This lesson follows a nanobody being altered two residues at a time against one target, ribonuclease VapC, the toxin half of a bacterial toxin–antitoxin pair. Here are the two chains.

Target, ribonuclease VapC: MIVLDTSVISEIFRPSPEPRVVEWLVSLTGDVAITSIALAELLAGVRRLPDGRRKDELAQRIGEAIAPYRGSRSVLAFDDDAAERYAEVLVSREAAGAPVGTAEAQIAAICLAHGATCATRNVKDFQHTGVELVDPWKGDA

Starting nanobody: QVQLVESGGGLVQAGGSLRLSCAASGSISNVFSMGWYRQAPGKQRELVAAIIMGVLIYYADSVKGRFTLSRDNAKNTVYLQMNSLKPEDTAVYYCNVNYRGSYWGQGTQVTVSS

The predicted pose of the binder on its target:
Amino acid sequence: MIVLDTSVISEIFRPSPEPRVVEWLVSLTGDVAITSIALAELLAGVRRLPDGRRKDELAQRIGEAIAPYRGSRSVLAFDDDAAERYAEVLVSREAAGAPVGTAEAQIAAICLAHGATCATRNVKDFQHTGVELVDPWKGDA
Amino acid sequence: QVQLVESGGGLVQAGGSLRLSCAASGSISNVFSMGWYRQAPGKQRELVAAIIMGVLIYYADSVKGRFTLSRDNAKNTVYLQMNSLKPEDTAVYYCNVNYRGSYWGQGTQVTVSS
């Protein structure tokens, strides 16, 4: 299972996405999921846009892209299994002297609960969490 | 399980057009990605065009403006409209769908004569 973090899924909606990332996305053959945390960040980003056509079109595109994932249970929740992993992530990052943001810790915890690899542009934000990581911009396909 | 059958290939003169079809045995509306690859003799297989999560359409630079990817969910079919064909477009074209596994068609030959 590959979990796309906010940085990766946001690329899908950019006007000119990076070709290397697009090719990596097309190469994915296993289960693909997102977290409810990444979904929340994406939707919040849209709501921060000025009202108008661009905001409405982006909201529609996000809704279209995500709808099949809700129906296939591939929007992964921060549940009680993830809460156990979250506590481990926080302690591990503190011991490493590397503070972690709440959203990153929650995403990492969800990935650990599902045994998933996390795809992110921000690999440093996830170091010492125990999550397997891939950076699509660096061509590790 | 998804089975894919390509059709619409053939021989065409440079500047001509072809439309490739890829019929799927199951629904393609919920797939992560679908698209077309091609492989010319002695070359590596390359991505031609893809649609990701139903919303991001990507084209290789070599085909931008000439090829159009589309789909018809009611017919479980993906299309590649190829216009202004060049001899360099000569290859076997493969349909690919990724949906909890990777599924490939057997390929269809496209030959563009000068």
């Amino acid at each position: 299972m590959i979990v796309l973090d906010t940085s990766v899924i946001s690329e899908i909606f950019r006007p000119s996405p990076e070709p290397r990332v697009v090719e990596w996305l097309v190469s994915l053959t296993g289960d693909v999921a997102i977290t409810s945390i990444a979904l929340a960040e994406l939707l919040a980003g849209v709501r921060r846009l000025p009202d108008g056509r661009r905001k409405d079109e982006l909201a529609q595109r996000i809704g279209e892209a995500i709808a099949p994932y809700r129906g296939s249970r591939s929007v992964l929740a921060f549940d009680d299994d993830a809460a156990e992993r979250y506590a481990e992530v926080l302690v591990s990052r503190e011991a490493a002297g590397a503070p972690v943001g709440t959203a990153e810790a929650q995403i990492a915890a969800i990935c650990l609960a599902h045994g998933a690899t996390c795809a992110t542009r921000n690999v440093k934000d996830f170091q010492h969490t125990g999550v397997e990581l891939v950076d699509p911009w660096k061509g590790d396909a | 399980q998804v089975q894919l059958v390509e059709s619409g290939g053939g021989l065409v003169q440079a500047g001509g057009s072809l439309r490739l079809s890829c019929a799927a045995s199951g629904s393609i509306s919920n797939v992560f990605s679908m698209g077309w690859y091609r492989q010319a003799p002695g070359k590596q297989r390359e991505l031609v065009a893809a649609i990701i999560m139903g919303v991001l359409i990507y084209y290789a630079d070599s085909v931008k403006g000439r090829f159009t990817l589309s789909r018809d969910n009611a017919k479980n079919t993906v299309y590649l409209q190829m216009n202004s064909l060049k001899p360099e477009d000569t290859a076997v074209y493969y349909c690919n769908v990724n949906y909890r596994g990777s599924y490939w068609g057997q390929g269809t030959q496209v030959t563009v004569s000068s």

Numbers simply count along each chain as shown, not by an antibody scheme. Everything here is computed, not measured: structures are predicted, and each verdict on binding comes from how the predicted interface scores.

The site is a greasy patch on the target's helices, including Ile12, Phe13, Val22, Leu25, Val26, Ala65, Pro68 and Tyr69. Charged residues sit among and around it: Glu23, Arg61, Asp31 and Arg73. A loop from Leu28 to Val32 runs along one side. In the starting model, the binder's CDR1 and CDR2 cover most of the greasy surface, while CDR3 meets the loop. Each trial makes its swaps in the parent, the best design so far.

Trial 1. Evaluate the effect of Ser29→Thr + Phe32→Ile on the binder's affinity for the target. Both residues are in CDR1. Ser29 only grazes target Pro68, while Phe32 nestles among target Leu4, Leu25, Leu28 and Val32.

Result: no discernible effect on predicted affinity, so the parent stays. Ile32 keeps Leu25, Leu28 and Val32 but gives up Leu4, and Thr29 still makes only light contact. Isoleucine is also greasy, which probably lets it stand in for phenylalanine here.

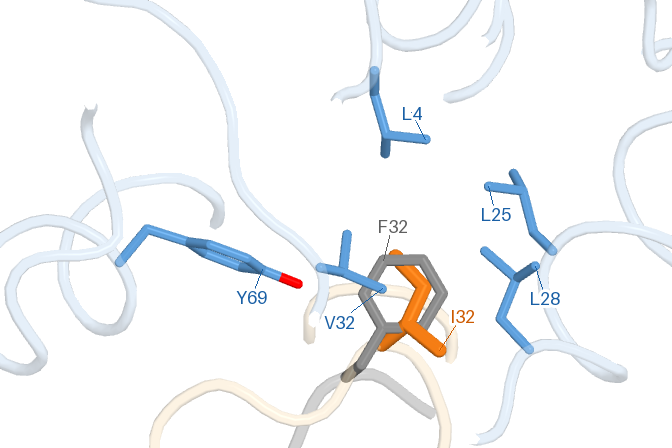
Close-up of Phe32→Ile, with the old side chain gray, the new one orange, and target Leu4, Leu25, Leu28, Val32 and Tyr69 blue. In every panel, a dashed line is a polar contact in that particular model; the text goes by what most predictions agree on, which may be fewer bonds.

Trial 2. Is the Phe32→Thr + Met53→Leu variant an improvement over the parent? Phe32 sits in the greasy pocket just described. Met53, in CDR2, reaches target Ile9, Ile12, Ala65 and Tyr69.

Result: no, it is predicted to be a step backward, and the parent stays. Thr32 touches only Leu28 and Val32, and Leu53 only Ile12 and Tyr69. Both new side chains are smaller, so lost greasy contact is a likely cause, though the pair can't be separated.

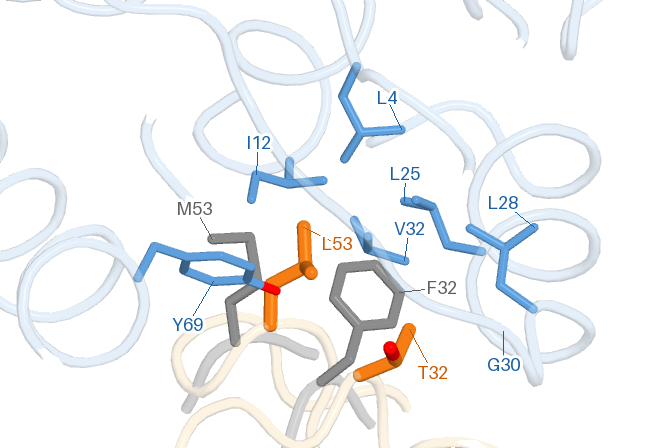
Close-up of Met53→Leu and Phe32→Thr with target Leu4, Ile12, Leu25, Leu28, Gly30, Val32 and Tyr69.

Trial 3. What happens to binding with Ser33→Tyr + Asn98→Val? Ser33, in CDR1, makes slight contact with target Val26. Asn98, in CDR3, uses its side chain to hydrogen-bond the backbone of that same Val26.

Result: it likely goes down, and by a lot; the parent stays. Tyr33 now presses against Val26, while Val98 touches Leu28 and has lost the hydrogen bond. Valine's side chain cannot form one, which may be part of the cost, alongside the bulk of the tyrosine.

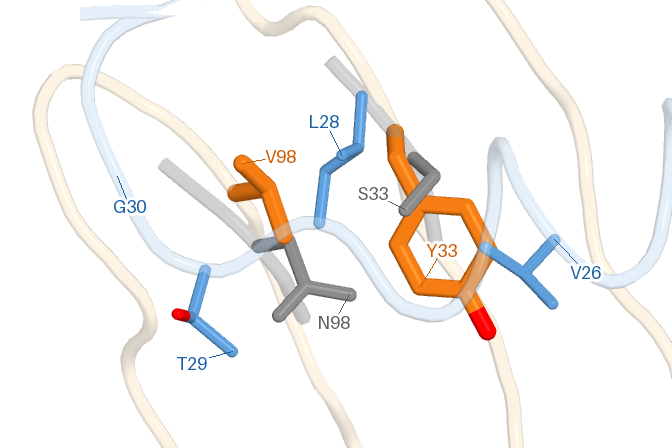
Close-up of Asn98→Val and Ser33→Tyr with target Val26, Leu28, Thr29 and Gly30.

Trial 4. Would the Leu56→Lys + Arg100→Thr variant be preferred over the parent? Leu56, in CDR2, lies against target Ile12 and Pro17. Arg100, in CDR3, forms a salt bridge with target Asp31.

Result: no, the parent is predicted to bind better. Lys56 keeps both its neighbors and adds a hydrogen bond to the backbone of Arg14. Thr100, however, is uncharged and has no salt bridge, a plausible reason for the loss.

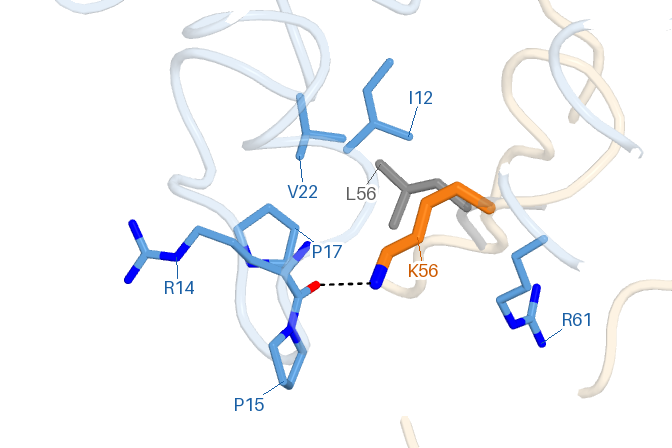
Close-up of Leu56→Lys with target Ile12, Arg14, Pro15, Pro17, Val22 and Arg61.

Trial 5. Suppose Ser33→Thr + Val55→Pro were introduced. What would happen to binding? Ser33 has its slight contact with target Val26. Val55, in CDR2, touches target Phe13, Arg61 and Ala65, and its backbone hydrogen-bonds Arg61.

Result: it would probably weaken, so the parent stays. Thr33 settles more firmly on Val26, but Pro55 touches only Glu64. Proline has no backbone N–H and is rigid, which may not suit this spot.

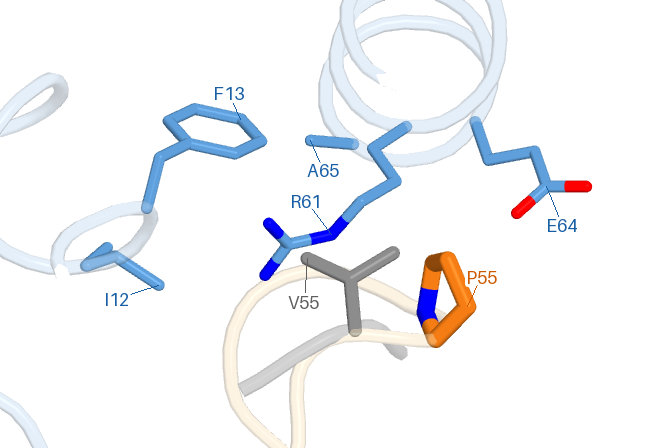
Close-up of Val55→Pro with target Ile12, Phe13, Arg61, Glu64 and Ala65.

Trial 6. Evaluate the effect of Asn30→Phe + Ser102→Thr on affinity. Asn30, in CDR1, rests on target Pro68; Ser102, in CDR3, rests on target Thr29.

Result: predicted affinity decreases, and the parent stays. Phe30 gains Tyr69 beside Pro68, yet Thr102 has only light contact with Leu28 and Thr29, and neighboring Gly101 loses its backbone pairing with Thr29. The slightly bulkier threonine may disturb CDR3, but the pair leaves this open.

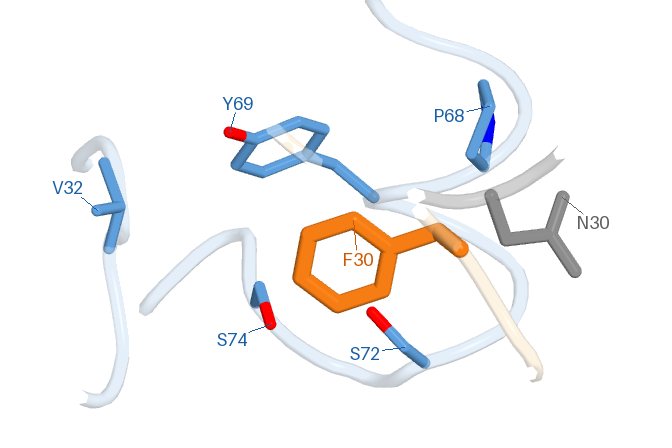
Close-up of Asn30→Phe with target Val32, Pro68, Tyr69, Ser72 and Ser74.

Trial 7. Is the Val31→Ala + Ile52→Val variant an improvement over the parent? Val31, in CDR1, has no lasting contact with the target. Ile52, in CDR2, lies on target Leu25 and Val26.

Result: yes, a predicted improvement, and both swaps carry forward into a new parent. Ala31 still stands clear of the target, and Val52 touches Ile12, Leu25 and Val26 only lightly. The contacts don't explain the gain.

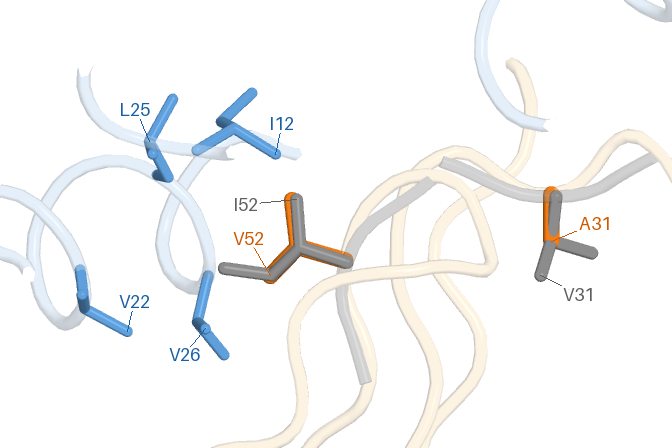
Close-up of Ile52→Val and Val31→Ala with target Ile12, Val22, Leu25 and Val26.

Trial 8. What happens to binding with Val55→Leu + Arg100→Asp? Val55 has the same contacts as before, including its backbone bond to target Arg61. In the new parent, the Arg100 side chain hydrogen-bonds the backbone of target Ser72.

Result: it likely drops sharply, so the parent stays. Leu55 keeps only Ala65, and Asp100 merely brushes Gly30. Reversing the charge at 100, close to the target's Asp31, may well be unfavorable, but the larger side chain at 55 could matter just as much.

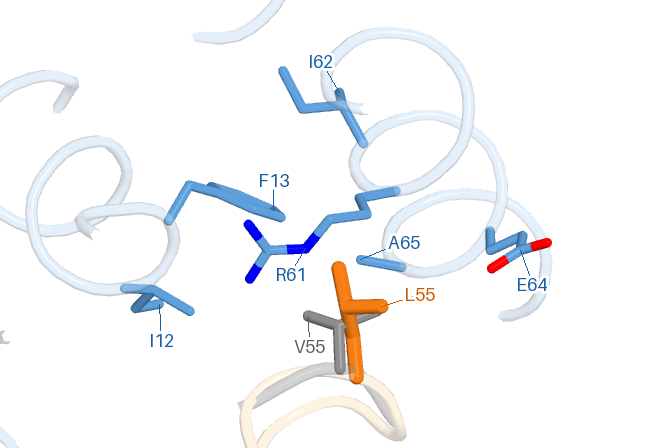
Close-up of Val55→Leu with target Ile12, Phe13, Arg61, Ile62, Glu64 and Ala65.

Trial 9. Would the Arg100→Ser + Ser102→Gln variant be preferred over the parent? Arg100 holds the backbone of target Ser72, and Ser102 sits on target Thr29.

Result: no; neither is predicted to bind better, and the parent stays. Ser100 makes only light contact with Asp31. Gln102 keeps Thr29, and its side chain hydrogen-bonds the backbones of Val26 and Leu28. These polar contacts may offset what the arginine gave.

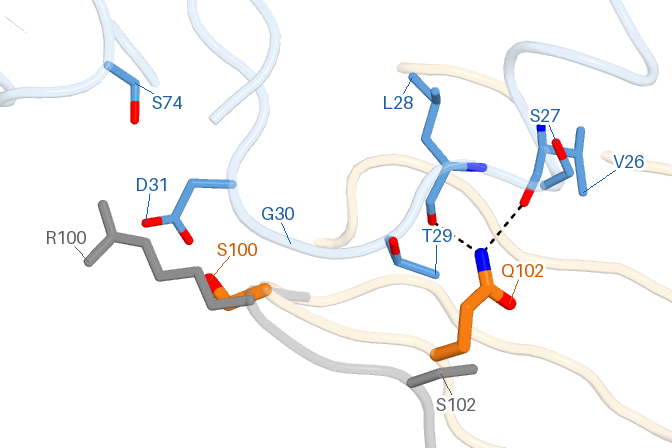
Close-up of Ser102→Gln and Arg100→Ser with target Val26, Ser27, Leu28, Thr29, Gly30, Asp31 and Ser74.

Trial 10. Suppose Phe32→Tyr + Tyr58→Asn were introduced. What would happen to binding? Phe32 fills its greasy pocket. Tyr58, in CDR2, lies on target Val22 and hydrogen-bonds target Glu23.

Result: it would probably weaken greatly; the parent stays. Tyr32 keeps most of its neighbors and its side chain bonds the backbone of Leu25, while Asn58 touches only Val22. Asparagine is smaller and not aromatic, so it likely covers less of the surface, though the tyrosine at 32 may share the blame.

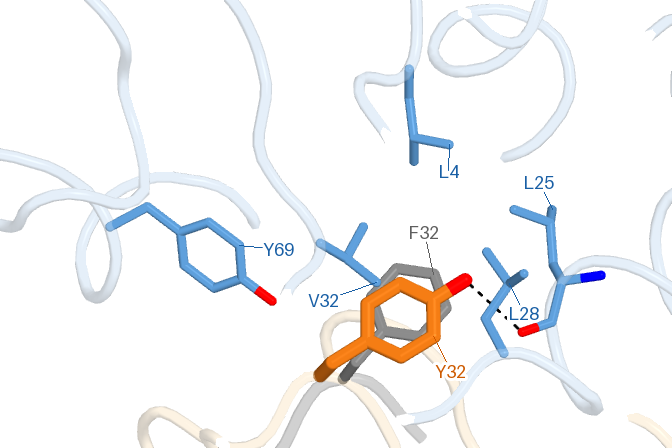
Close-up of Phe32→Tyr with target Leu4, Leu25, Leu28, Val32 and Tyr69.

Trial 11. Evaluate the effect of Ser33→Asp + Leu56→Lys on affinity. Ser33 lightly meets target Val26. Leu56 now touches target Ile12, Pro17 and Val22.

Result: predicted affinity decreases greatly, and the parent stays. Asp33 forms a salt bridge with Arg73, and Lys56 again bonds the backbone of Arg14, but Phe32 loses Leu4 and Leu25. Lys56 also brings its positive charge close to Arg61, a likely source of repulsion.

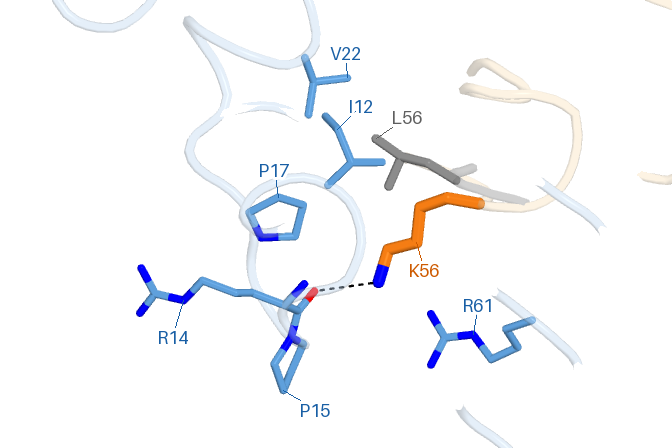
Close-up of Leu56→Lys with target Ile12, Arg14, Pro15, Pro17, Val22 and Arg61.

Trial 12. Is the Gly101→Leu + Ser102→Val variant an improvement over the parent? Gly101, in CDR3, pairs backbone to backbone with target Thr29, and Ser102 rests on that same threonine.

Result: no, it is a predicted step backward, and the parent stays. Leu101 has no lasting contact, while Val102 still touches Thr29. Leucine is much larger than glycine, and its bulk may be what breaks the backbone pairing.

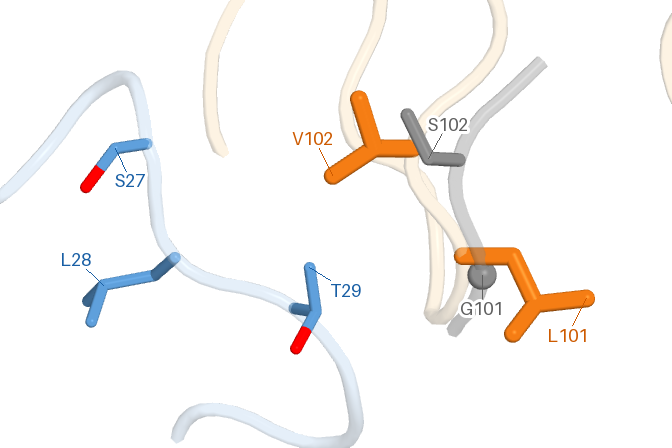
Close-up of Ser102→Val and Gly101→Leu with target Ser27, Leu28 and Thr29.

Trial 13. What happens to binding with Ser33→Thr + Tyr99→Asp? Ser33 has only its light touch on target Val26, and Tyr99, in CDR3, has no lasting contact.

Result: it likely goes up, and both swaps join the parent. Thr33 now sits firmly on Val26, as its extra methyl group would allow. Asp99 makes no lasting contact in this model, so its share of the gain is unclear.

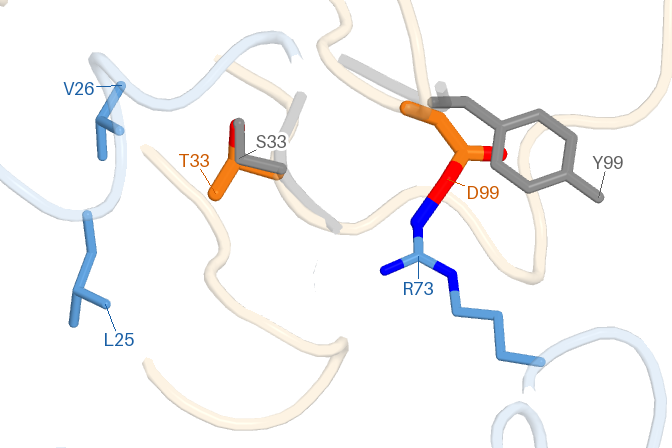
Close-up of Ser33→Thr and Tyr99→Asp with target Leu25, Val26 and Arg73.

Trial 14. Would the Asp99→Ser + Gly101→Arg variant be preferred over the parent? Asp99 is free of lasting contact, and Gly101 has its backbone pairing with target Thr29.

Result: no, the parent is predicted to bind better. Ser99 gains a backbone pairing with Gly30, but Arg101 loses the one with Thr29 and finds no lasting contact of its own. As with leucine at 101, a large side chain in place of glycine may be the problem.

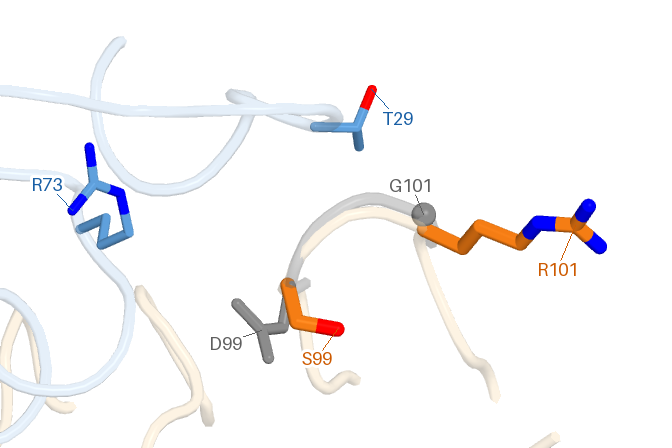
Close-up of Asp99→Ser and Gly101→Arg with target Thr29 and Arg73.

Trial 15. Suppose Met34→Ile + Gly54→Lys were introduced. What would happen to binding? Neither Met34, in CDR1, nor Gly54, in CDR2, has lasting contact with the target.

Result: it would likely improve, and both swaps carry forward. Ile34 remains out of contact, but Lys54 now lies along Pro68. Glycine has no side chain to offer, so the lysine's long one plausibly adds useful cover, although Ile34 could also contribute.

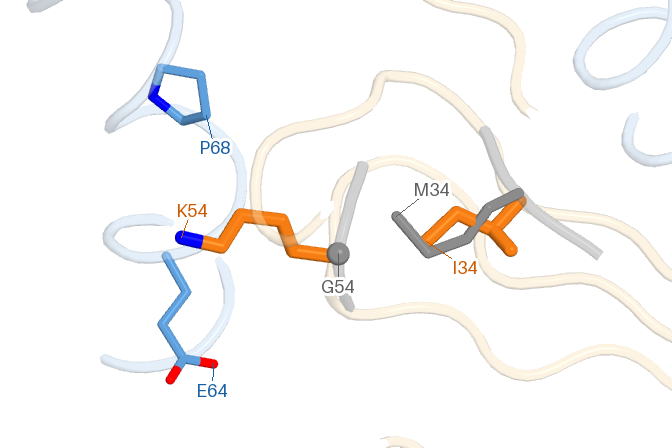
Close-up of Gly54→Lys and Met34→Ile with target Glu64 and Pro68.

Trial 16. Evaluate the effect of Tyr58→Val + Arg100→Lys on affinity. Tyr58 covers target Pro19 and Val22. Arg100 forms a salt bridge with target Asp31, despite lying near the like-charged Arg73.

Result: predicted affinity decreases, and the parent stays. Val58 keeps only Val22, and Lys100 stays beside Asp31 without the salt bridge. Valine's smaller side chain likely leaves Pro19 uncovered.

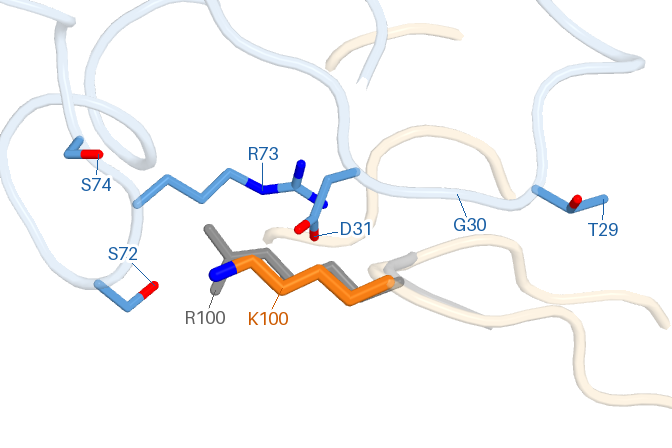
Close-up of Arg100→Lys with target Thr29, Gly30, Asp31, Ser72, Arg73 and Ser74.

Trial 17. Is the Phe32→Trp + Val52→Tyr variant an improvement over the parent? Phe32 touches target Leu25, Leu28 and Val32; Val52 touches target Ile12 and Leu25.

Result: no, it is predicted to be a large step backward, and the parent stays. Trp32 reaches Tyr69 and bonds the backbone of Leu25, and Tyr52 spreads over Ile12, Val22, Leu25 and Val26. Yet Asn30, Met53 and Val55 each lose a contact, so two bulkier rings may be crowding the neighbors.

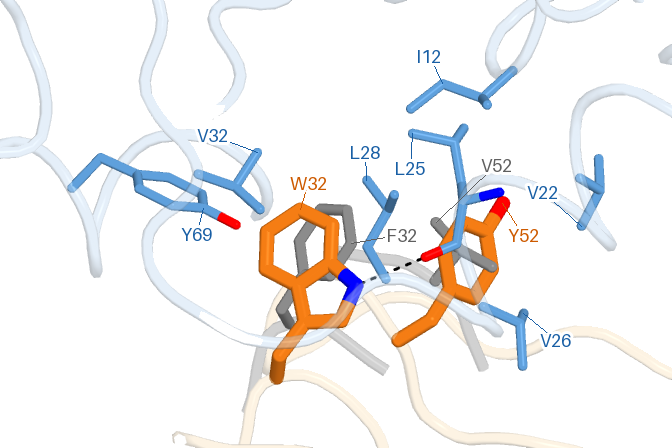
Close-up of Phe32→Trp and Val52→Tyr with target Ile12, Val22, Leu25, Val26, Leu28, Val32 and Tyr69.

Trial 18. What happens to binding with Lys54→Phe + Ser102→His? Lys54 lies on target Pro68, and Ser102 on target Thr29.

Result: it likely goes down sharply, and the parent stays. Phe54 covers Ala65 and Pro68, and His102 bonds the backbones of Val26 and Leu28. Meanwhile Val55 loses its backbone bond to Arg61, and Val52 and Met53 each lose a contact. The bulky ring at 54 may disturb CDR2.

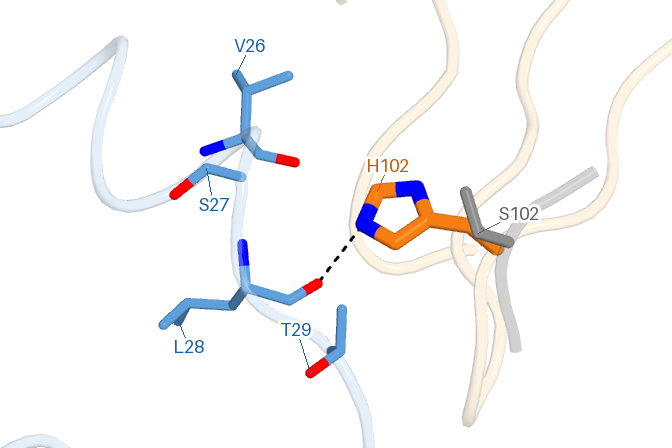
Close-up of Ser102→His with target Val26, Ser27, Leu28 and Thr29.

The best design overall is therefore the parent formed in trial 15, carrying Val31→Ala, Ser33→Thr, Met34→Ile, Ile52→Val, Gly54→Lys and Tyr99→Asp. It is predicted to bind far better than the start, and its modelled interface is confident.

Final nanobody: QVQLVESGGGLVQAGGSLRLSCAASGSISNAFTIGWYRQAPGKQRELVAAIVMKVLIYYADSVKGRFTLSRDNAKNTVYLQMNSLKPEDTAVYYCNVNDRGSYWGQGTQVTVSS

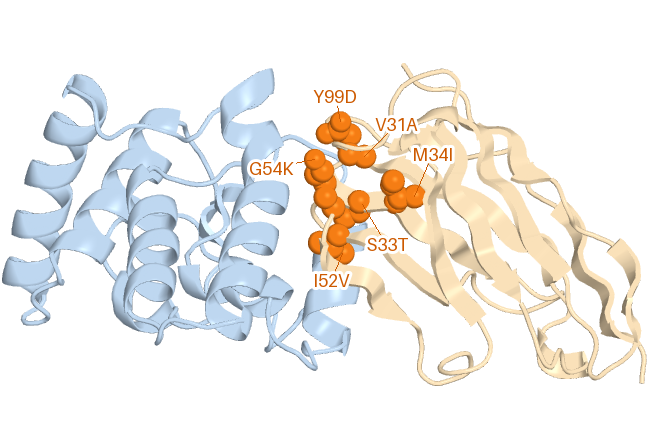
The whole final complex, target pale blue and binder pale orange, with the side chains that differ from the start shown as orange spheres.

What does this target want from a binder? The predictions favor a greasy, well-fitted center. Position 32 suits phenylalanine, with isoleucine about level; threonine, tyrosine and tryptophan all appeared in losing pairs. In CDR2, they favor valine at 52, methionine at 53, valine at 55, leucine at 56 and tyrosine at 58. Both replacements at 55 lost contact with Phe13 and Arg61, and lysine at 56 lost in both its trials despite a new hydrogen bond.

Around that center, fit matters as much as reach. Threonine at 33 came with a gain in one pair and a loss in another, while tyrosine and aspartate there came with large losses. Lysine at 54 looks useful along Pro68, and phenylalanine does not. Asparagine is the safer choice at 30 and 98.

In CDR3, charge should complement the target. Arginine at 100 can pair with Asp31, and in the final model Asp99 pairs with Arg73. Serine at 100 was tolerated alongside glutamine at 102, so that arginine is not strictly required. Glycine at 101 is best left alone, since leucine and arginine both lost its pairing with Thr29. Serine at 102 remains a sound default.

Things to avoid are bulky rings forced into filled spots, positive charge near Arg61, and swaps judged only by the contacts they add. Because every trial changed two residues, each of these lessons is a lean, not a proof.